Mutating a nanobody against a sulfurtransferase

The target was a sulfurtransferase: MPSKTPLPSENAADPNYKAAPPLDKEGYLKNLSDWSPEAATWIAEKEGITLTDAHWEVIQLLRAFYNAFDHAPNNRVLVKYCAQNLGAERVSSAWLMQLFGGSPAKTAAKLAGLPRPTHCL

The starting nanobody, numbered sequentially like the target, was: QLQLVESGGGLVQPGGSLRLSCEASGFIDGIEEIGWYRQAPGKQRELVAFIEIDGNTGYADSVKGRFTISRDNAKNTVYLQMNSLRPEDTAIYYCAALVDRRGIIRRYWGKGTPVTVSS

Predicted structure:
Amino acid sequence: MPSKTPLPSENAADPNYKAAPPLDKEGYLKNLSDWSPEAATWIAEKEGITLTDAHWEVIQLLRAFYNAFDHAPNNRVLVKYCAQNLGAERVSSAWLMQLFGGSPAKTAAKLAGLPRPTHCL
Amino acid sequence: QLQLVESGGGLVQPGGSLRLSCEASGFIDGIEEIGWYRQAPGKQRELVAFIEIDGNTGYADSVKGRFTISRDNAKNTVYLQMNSLRPEDTAIYYCAALVDRRGIIRRYWGKGTPVTVSS
């Protein structure tokens, strides 16, 4: 069984290996401009998340939110913003927890290449 | 209908302190956070600090440890205490509110209060 969270140095010889994006010690991308779909996939794999179309929709919305409002949303604002843009029937706190786990805003911001929400800039 | 009025700006020497106030009035329902932004001449407006409705705060790295944001809910007022001021803090400071109106998140701006840090 392949490891679910391989260390970058352990995978350096793998021909399919993607280098770790430049992350801080808490797993956040150091520079927003270094974000890519490939970086998001690498981070998701480390977090044990398989990215689906729903994940990508939320990730894109978080990046749009940051461009509009200059910081990552907390959980409360994230639910509202996603409901506004994806439809209130689809979106709930539970739905976001299904996608991103118990800290959806924190995990989704990490995958979107955004700074840590609300607790640290 | 929501109005944000900043006050407390002025001229101060390097190393000095100022306390900015942002009073929210009118239709204040739905405010999710209030933040302070600043814009120096010829530069982009940047977020300085914010406080969310539940009390969580955030700061830009350039001001962390020197500026403190706080809130007085009874007065619908948010404060920015600015200590150890530097010439690079010179800017127009704007209060902004992130507001939920019937499921639509919008940002509302105050008019700004100028701060000049100079000998």

Nothing was tested at the bench, so all structures and effects on binding are computed predictions.

Step 1, Glu52Ser + Ile105Ser, was a large predicted loss for binding. In CDR2, Glu52 had hydrogen-bonded to the target's Asn74, while in CDR3, Ile105 had rested against the target's Phe69, Lys80 and Tyr81. The variant could not be placed reliably on the target. Serine was probably too short for either role, but the two effects could not be separated.

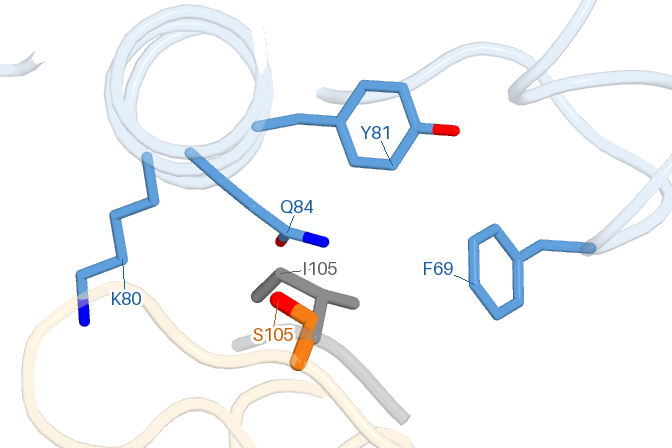
Ile105Ser laid onto the earlier pose, with the old side chain gray, the new one orange, and target Phe69, Lys80, Tyr81 and Gln84 blue. In every panel, a dashed line is a polar contact in that particular model; some don't hold up in repeat predictions, and the text doesn't count them.

In step 2, with Ile105Arg in place, predicted binding fell sharply, again leaving no trustworthy pose. The likely problem was a charged group where isoleucine had covered the target's aromatic Phe69 and Tyr81, close to its positive Lys80. The starting design remained the incumbent, the best design so far.

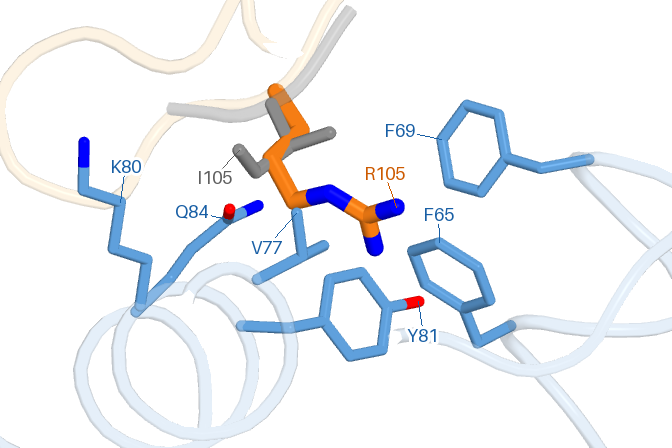
Ile105Arg laid onto the earlier pose, with target Phe69, Lys80 and Tyr81.

On the prediction for step 3, Asp100Trp would make binding stronger. This CDR3 aspartate had formed a salt bridge with Lys80, on a target helix. Tryptophan gave up the charge pairing but still lay against the lysine, perhaps covering its hydrocarbon stem better with a broad ring. The mutation was carried forward.

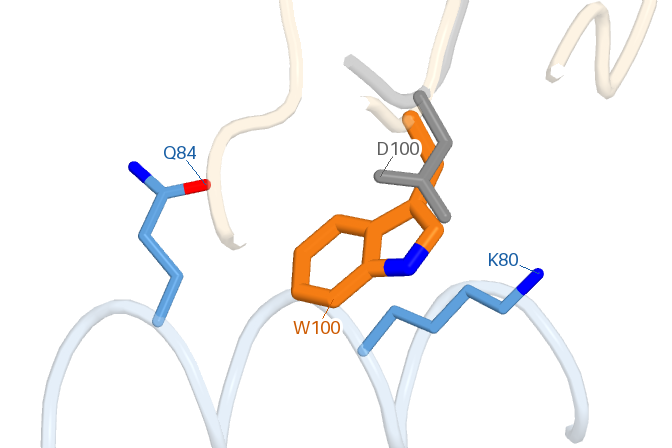
Asp100Trp with target Lys80 and Gln84.

The Glu32His + Thr57Gln variant of step 4 looked, in the model, like a far worse binder than the incumbent. Glu32 in CDR1 had made salt bridges with the target's Arg76 and Lys80, and Thr57 in CDR2 had shared a backbone hydrogen bond with the target's Cys120. No dependable complex emerged. Losing the negative charge was a plausible cause, although neither mutation was tried alone.

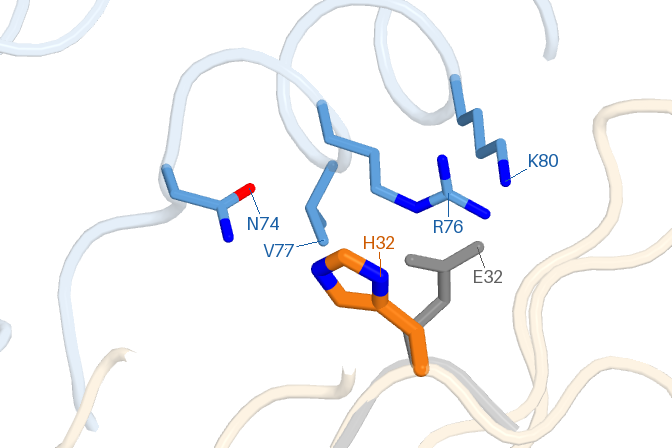
Glu32His laid onto the earlier pose, with target Arg76, Val77 and Lys80.

At step 5, there was reason to expect that Ile105Val + Arg107Asp made binding much weaker. In CDR3, Arg107 had paired with the target's Asp70 and hydrogen-bonded to the backbone of its Ala68. The new pose was uncertain. Aspartate would presumably repel Asp70, and valine would fill less of the aromatic patch, so either could have contributed.

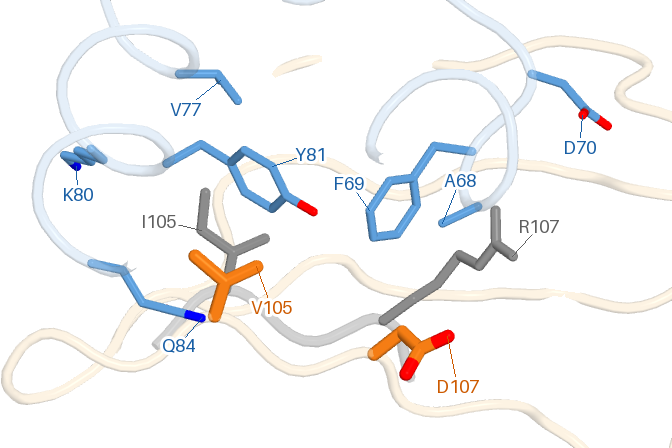
Ile105Val + Arg107Asp with target Ala68, Phe69, Asp70 and Tyr81.

Step 6, Thr57Phe, was a heavy loss for modelled binding. The backbone hydrogen bond to the target's Cys120 disappeared, and the new ring leaned on the target's Leu121. Its bulk may have disturbed the fit against the end of the target chain.

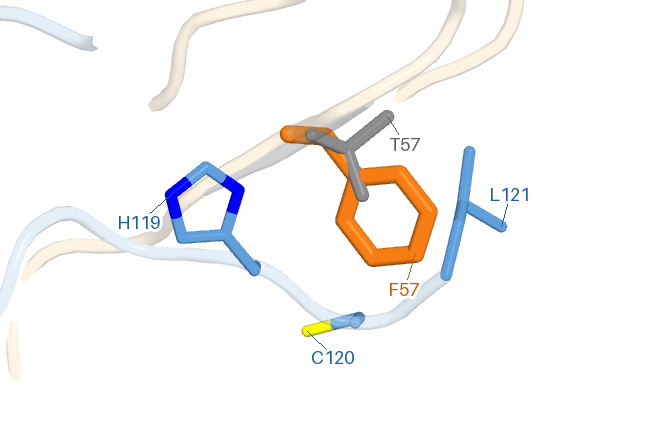
Thr57Phe with target His119, Cys120 and Leu121.

With Asn56Arg in place at step 7, computed binding dropped steeply. Neither residue at this CDR2 position kept a stable contact with the target. Elsewhere, the binder's Arg107 gained a hydrogen bond to the backbone of target Phe69, and its Ile105 lost contact with target Lys80. These shifts did not readily explain so large a drop.

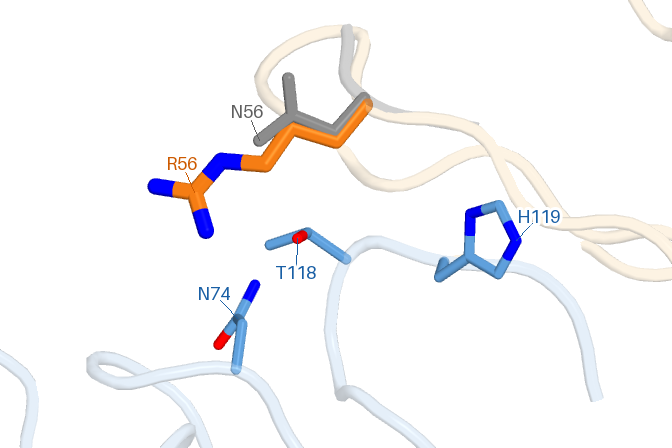
Asn56Arg with target Asn74, Thr118 and His119.

According to the prediction for step 8, Tyr59Gly would strengthen binding. The CDR2 tyrosine had only grazed the target's Leu121, and glycine made no lasting contact, so the interface offered no clear reason. The mutation joined Asp100Trp in the incumbent.

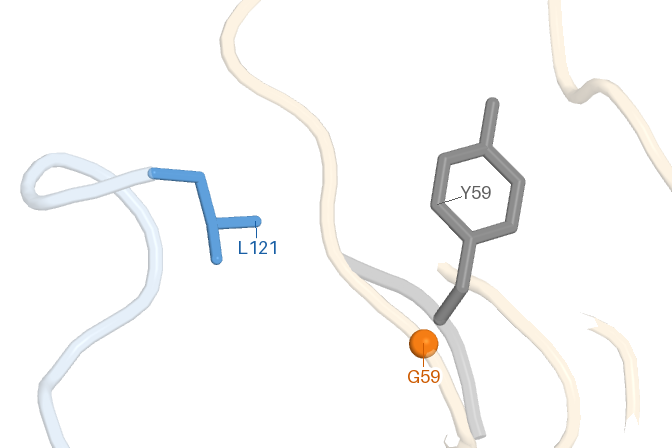
Tyr59Gly with target Leu121.

In step 9, the modelled Gly103Tyr variant looked like neither a better nor a worse binder than the incumbent, and it was not kept. The CDR3 glycine had brushed the target's Gln84. Tyrosine added only a faint contact with the target's Ala88, suggesting that its ring found little to hold.

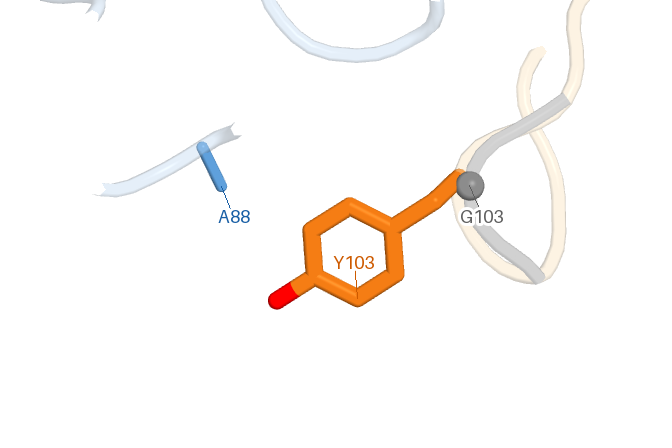
Gly103Tyr with target Ala88.

Step 10 gave reason to expect that Gly58Thr + Trp100Asn made binding far weaker. Asparagine scarcely reached the target's Lys80, and the binder's Glu32 lost its salt bridge to that lysine. In CDR2, position 58 lost a marginal contact with the target's Leu121. The looser hold on Lys80 seemed the likelier cause, though it was not isolated.

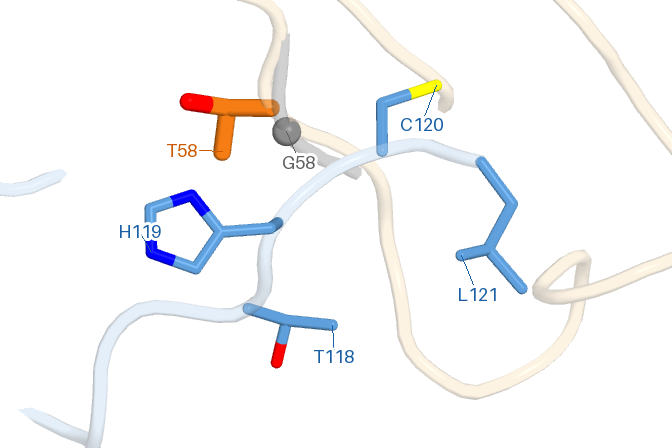
Gly58Thr with target Thr118 and Leu121.

Ile104Thr, in step 11, was a predicted loss for binding. Both side chains at this CDR3 position merely skimmed the target's Gln84, leaving the decline unexplained by contacts.

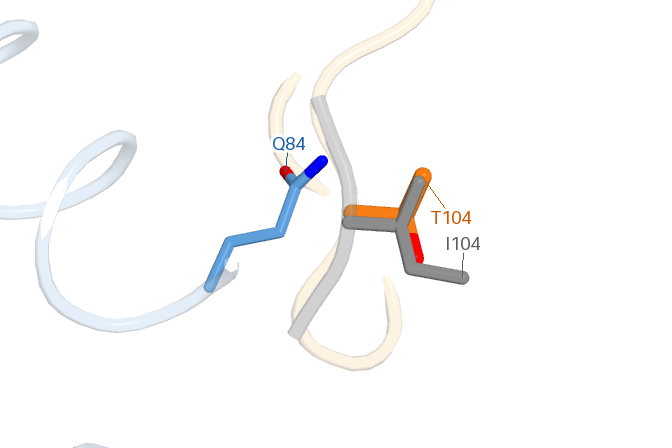
Ile104Thr with target Gln84.

With Asn56Gly + Trp100Phe in place at step 12, modelled binding fell. Position 56 stayed at the fringe of the target's His119, and phenylalanine still lay against the target's Lys80. A smaller ring or a more flexible CDR2 could have been responsible.

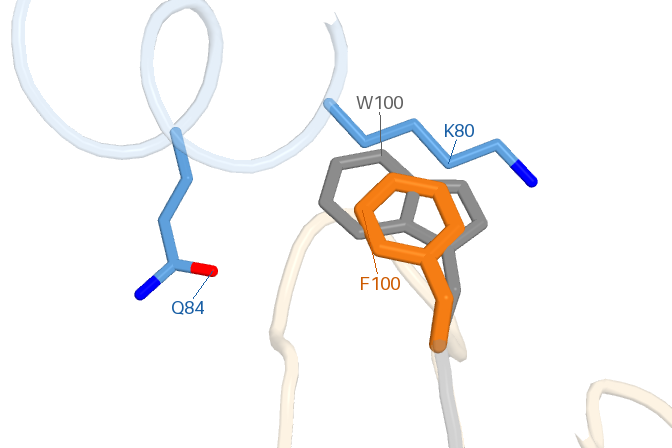
Trp100Phe with target Lys80 and Gln84.

On the prediction for step 13, Thr57Phe + Ile104Ser would make binding much weaker. The binder's Phe57 and Ile69 settled against the target's Leu121, which Thr57 had only brushed, while its Ile105 came away from target Lys80. Serine kept the slight contact with target Gln84. Thr57Phe had already scored poorly alone, which again suggested that a ring here cost more than it gained.

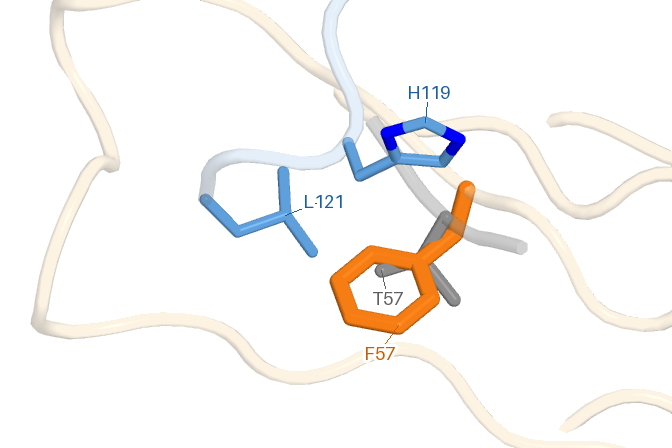
Thr57Phe with target His119 and Leu121.

The Ile34Thr + Trp100Phe variant of step 14 was predicted to be a far worse binder than the incumbent. Phenylalanine kept the contact with target Lys80, and position 34 in CDR1 had no consistent target partner before or after. Threonine may have unsettled the nanobody's own packing, but Trp100Phe was never tried alone, so its share was unknown.

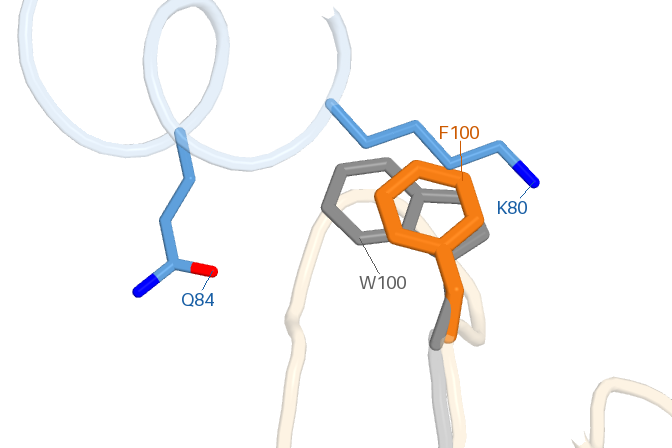
Trp100Phe with target Lys80 and Gln84.

At step 15, there was reason to expect that Asn56Thr + Gly58Asn made binding stronger. Position 56 lost its faint contact with the target's His119, and position 58 still only grazed the target's Thr118 and Leu121. Elsewhere, the binder's Glu33 gained packing against target His71, as did its Ile53 against target Arg76. The pair may have acted indirectly, by adjusting how the loops sat, and both mutations entered the incumbent.

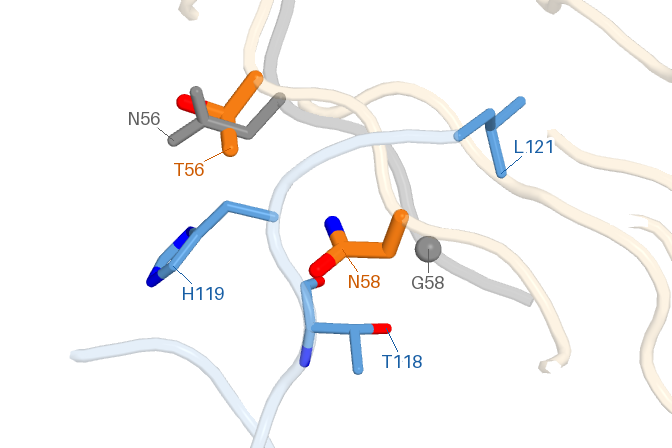
Asn56Thr + Gly58Asn with target Thr118, His119 and Leu121.

Step 16, the reversion Gly59Tyr, was binding-neutral in the model, and glycine stayed. Both residues made only glancing contacts around the target's Thr118. The earlier advantage of glycine therefore seemed to depend on its CDR2 neighbours.

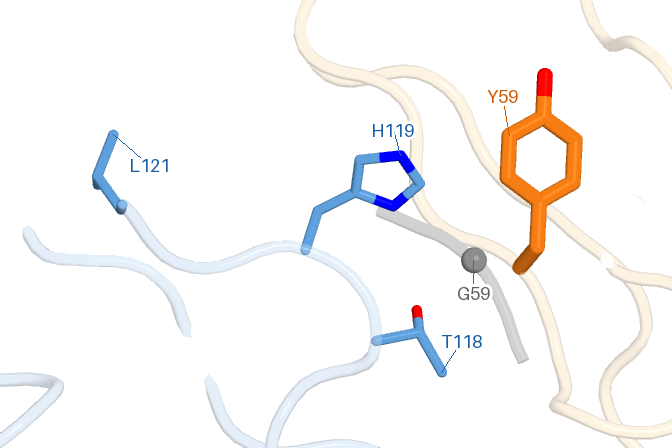
Gly59Tyr with target Thr118, His119 and Leu121.

With Arg107Phe in place at step 17, predicted binding fell a long way. The ring still met the target's Phe69, but the salt bridge to its Asp70 and the hydrogen bonds to its Ala68 and Phe69 backbone were gone. The binder's Tyr37, Lys64 and Ile105 also lost packing against target Asp70, Leu121 and Phe69, respectively. A new backbone hydrogen bond between binder Leu47 and target Asp70 apparently could not compensate.

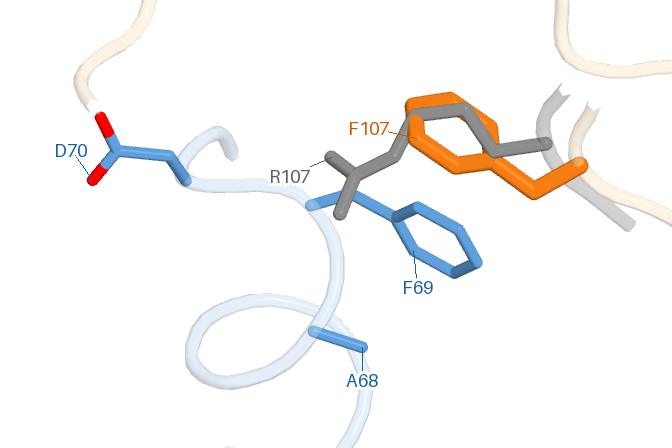
Arg107Phe with target Ala68, Phe69 and Asp70.

The best design overall came from step 15 and carried Asn56Thr + Gly58Asn + Tyr59Gly + Asp100Trp. It had a confidently modelled interface and was predicted to bind far better than the start.

Its sequence was: QLQLVESGGGLVQPGGSLRLSCEASGFIDGIEEIGWYRQAPGKQRELVAFIEIDGTTNGADSVKGRFTISRDNAKNTVYLQMNSLRPEDTAIYYCAALVWRRGIIRRYWGKGTPVTVSS

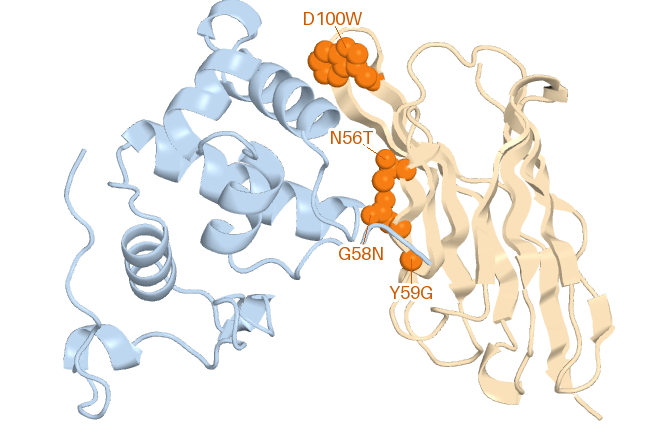
The final complex, with the target pale blue, the binder pale orange and the side chains that differ from the start as orange spheres.

Along the target's helices, the predictions favored nonpolar packing beside complementary charge. The binder did best with isoleucine at 105 against target Phe69 and Tyr81, tryptophan at 100 against target Lys80, and an acidic residue at 32 facing target Arg76 and Lys80. At 107 they favored arginine, whose bonds to target Asp70 and the adjoining backbone a ring could not replace. The binder's Glu52 hydrogen-bonded to target Asn74, while its Glu33, Leu47 and Phe50 met target His71 and its Tyr37 and Leu98 met target Phe69, although none of these was varied alone.

At the interface edge, the predictions favored the binder's Thr56 and Asn58 together, and tolerated glycine or tyrosine at 59 and 103. They weighed against arginine at 56 or 105, phenylalanine at 57, threonine at 104, and giving up the positive charge at 107.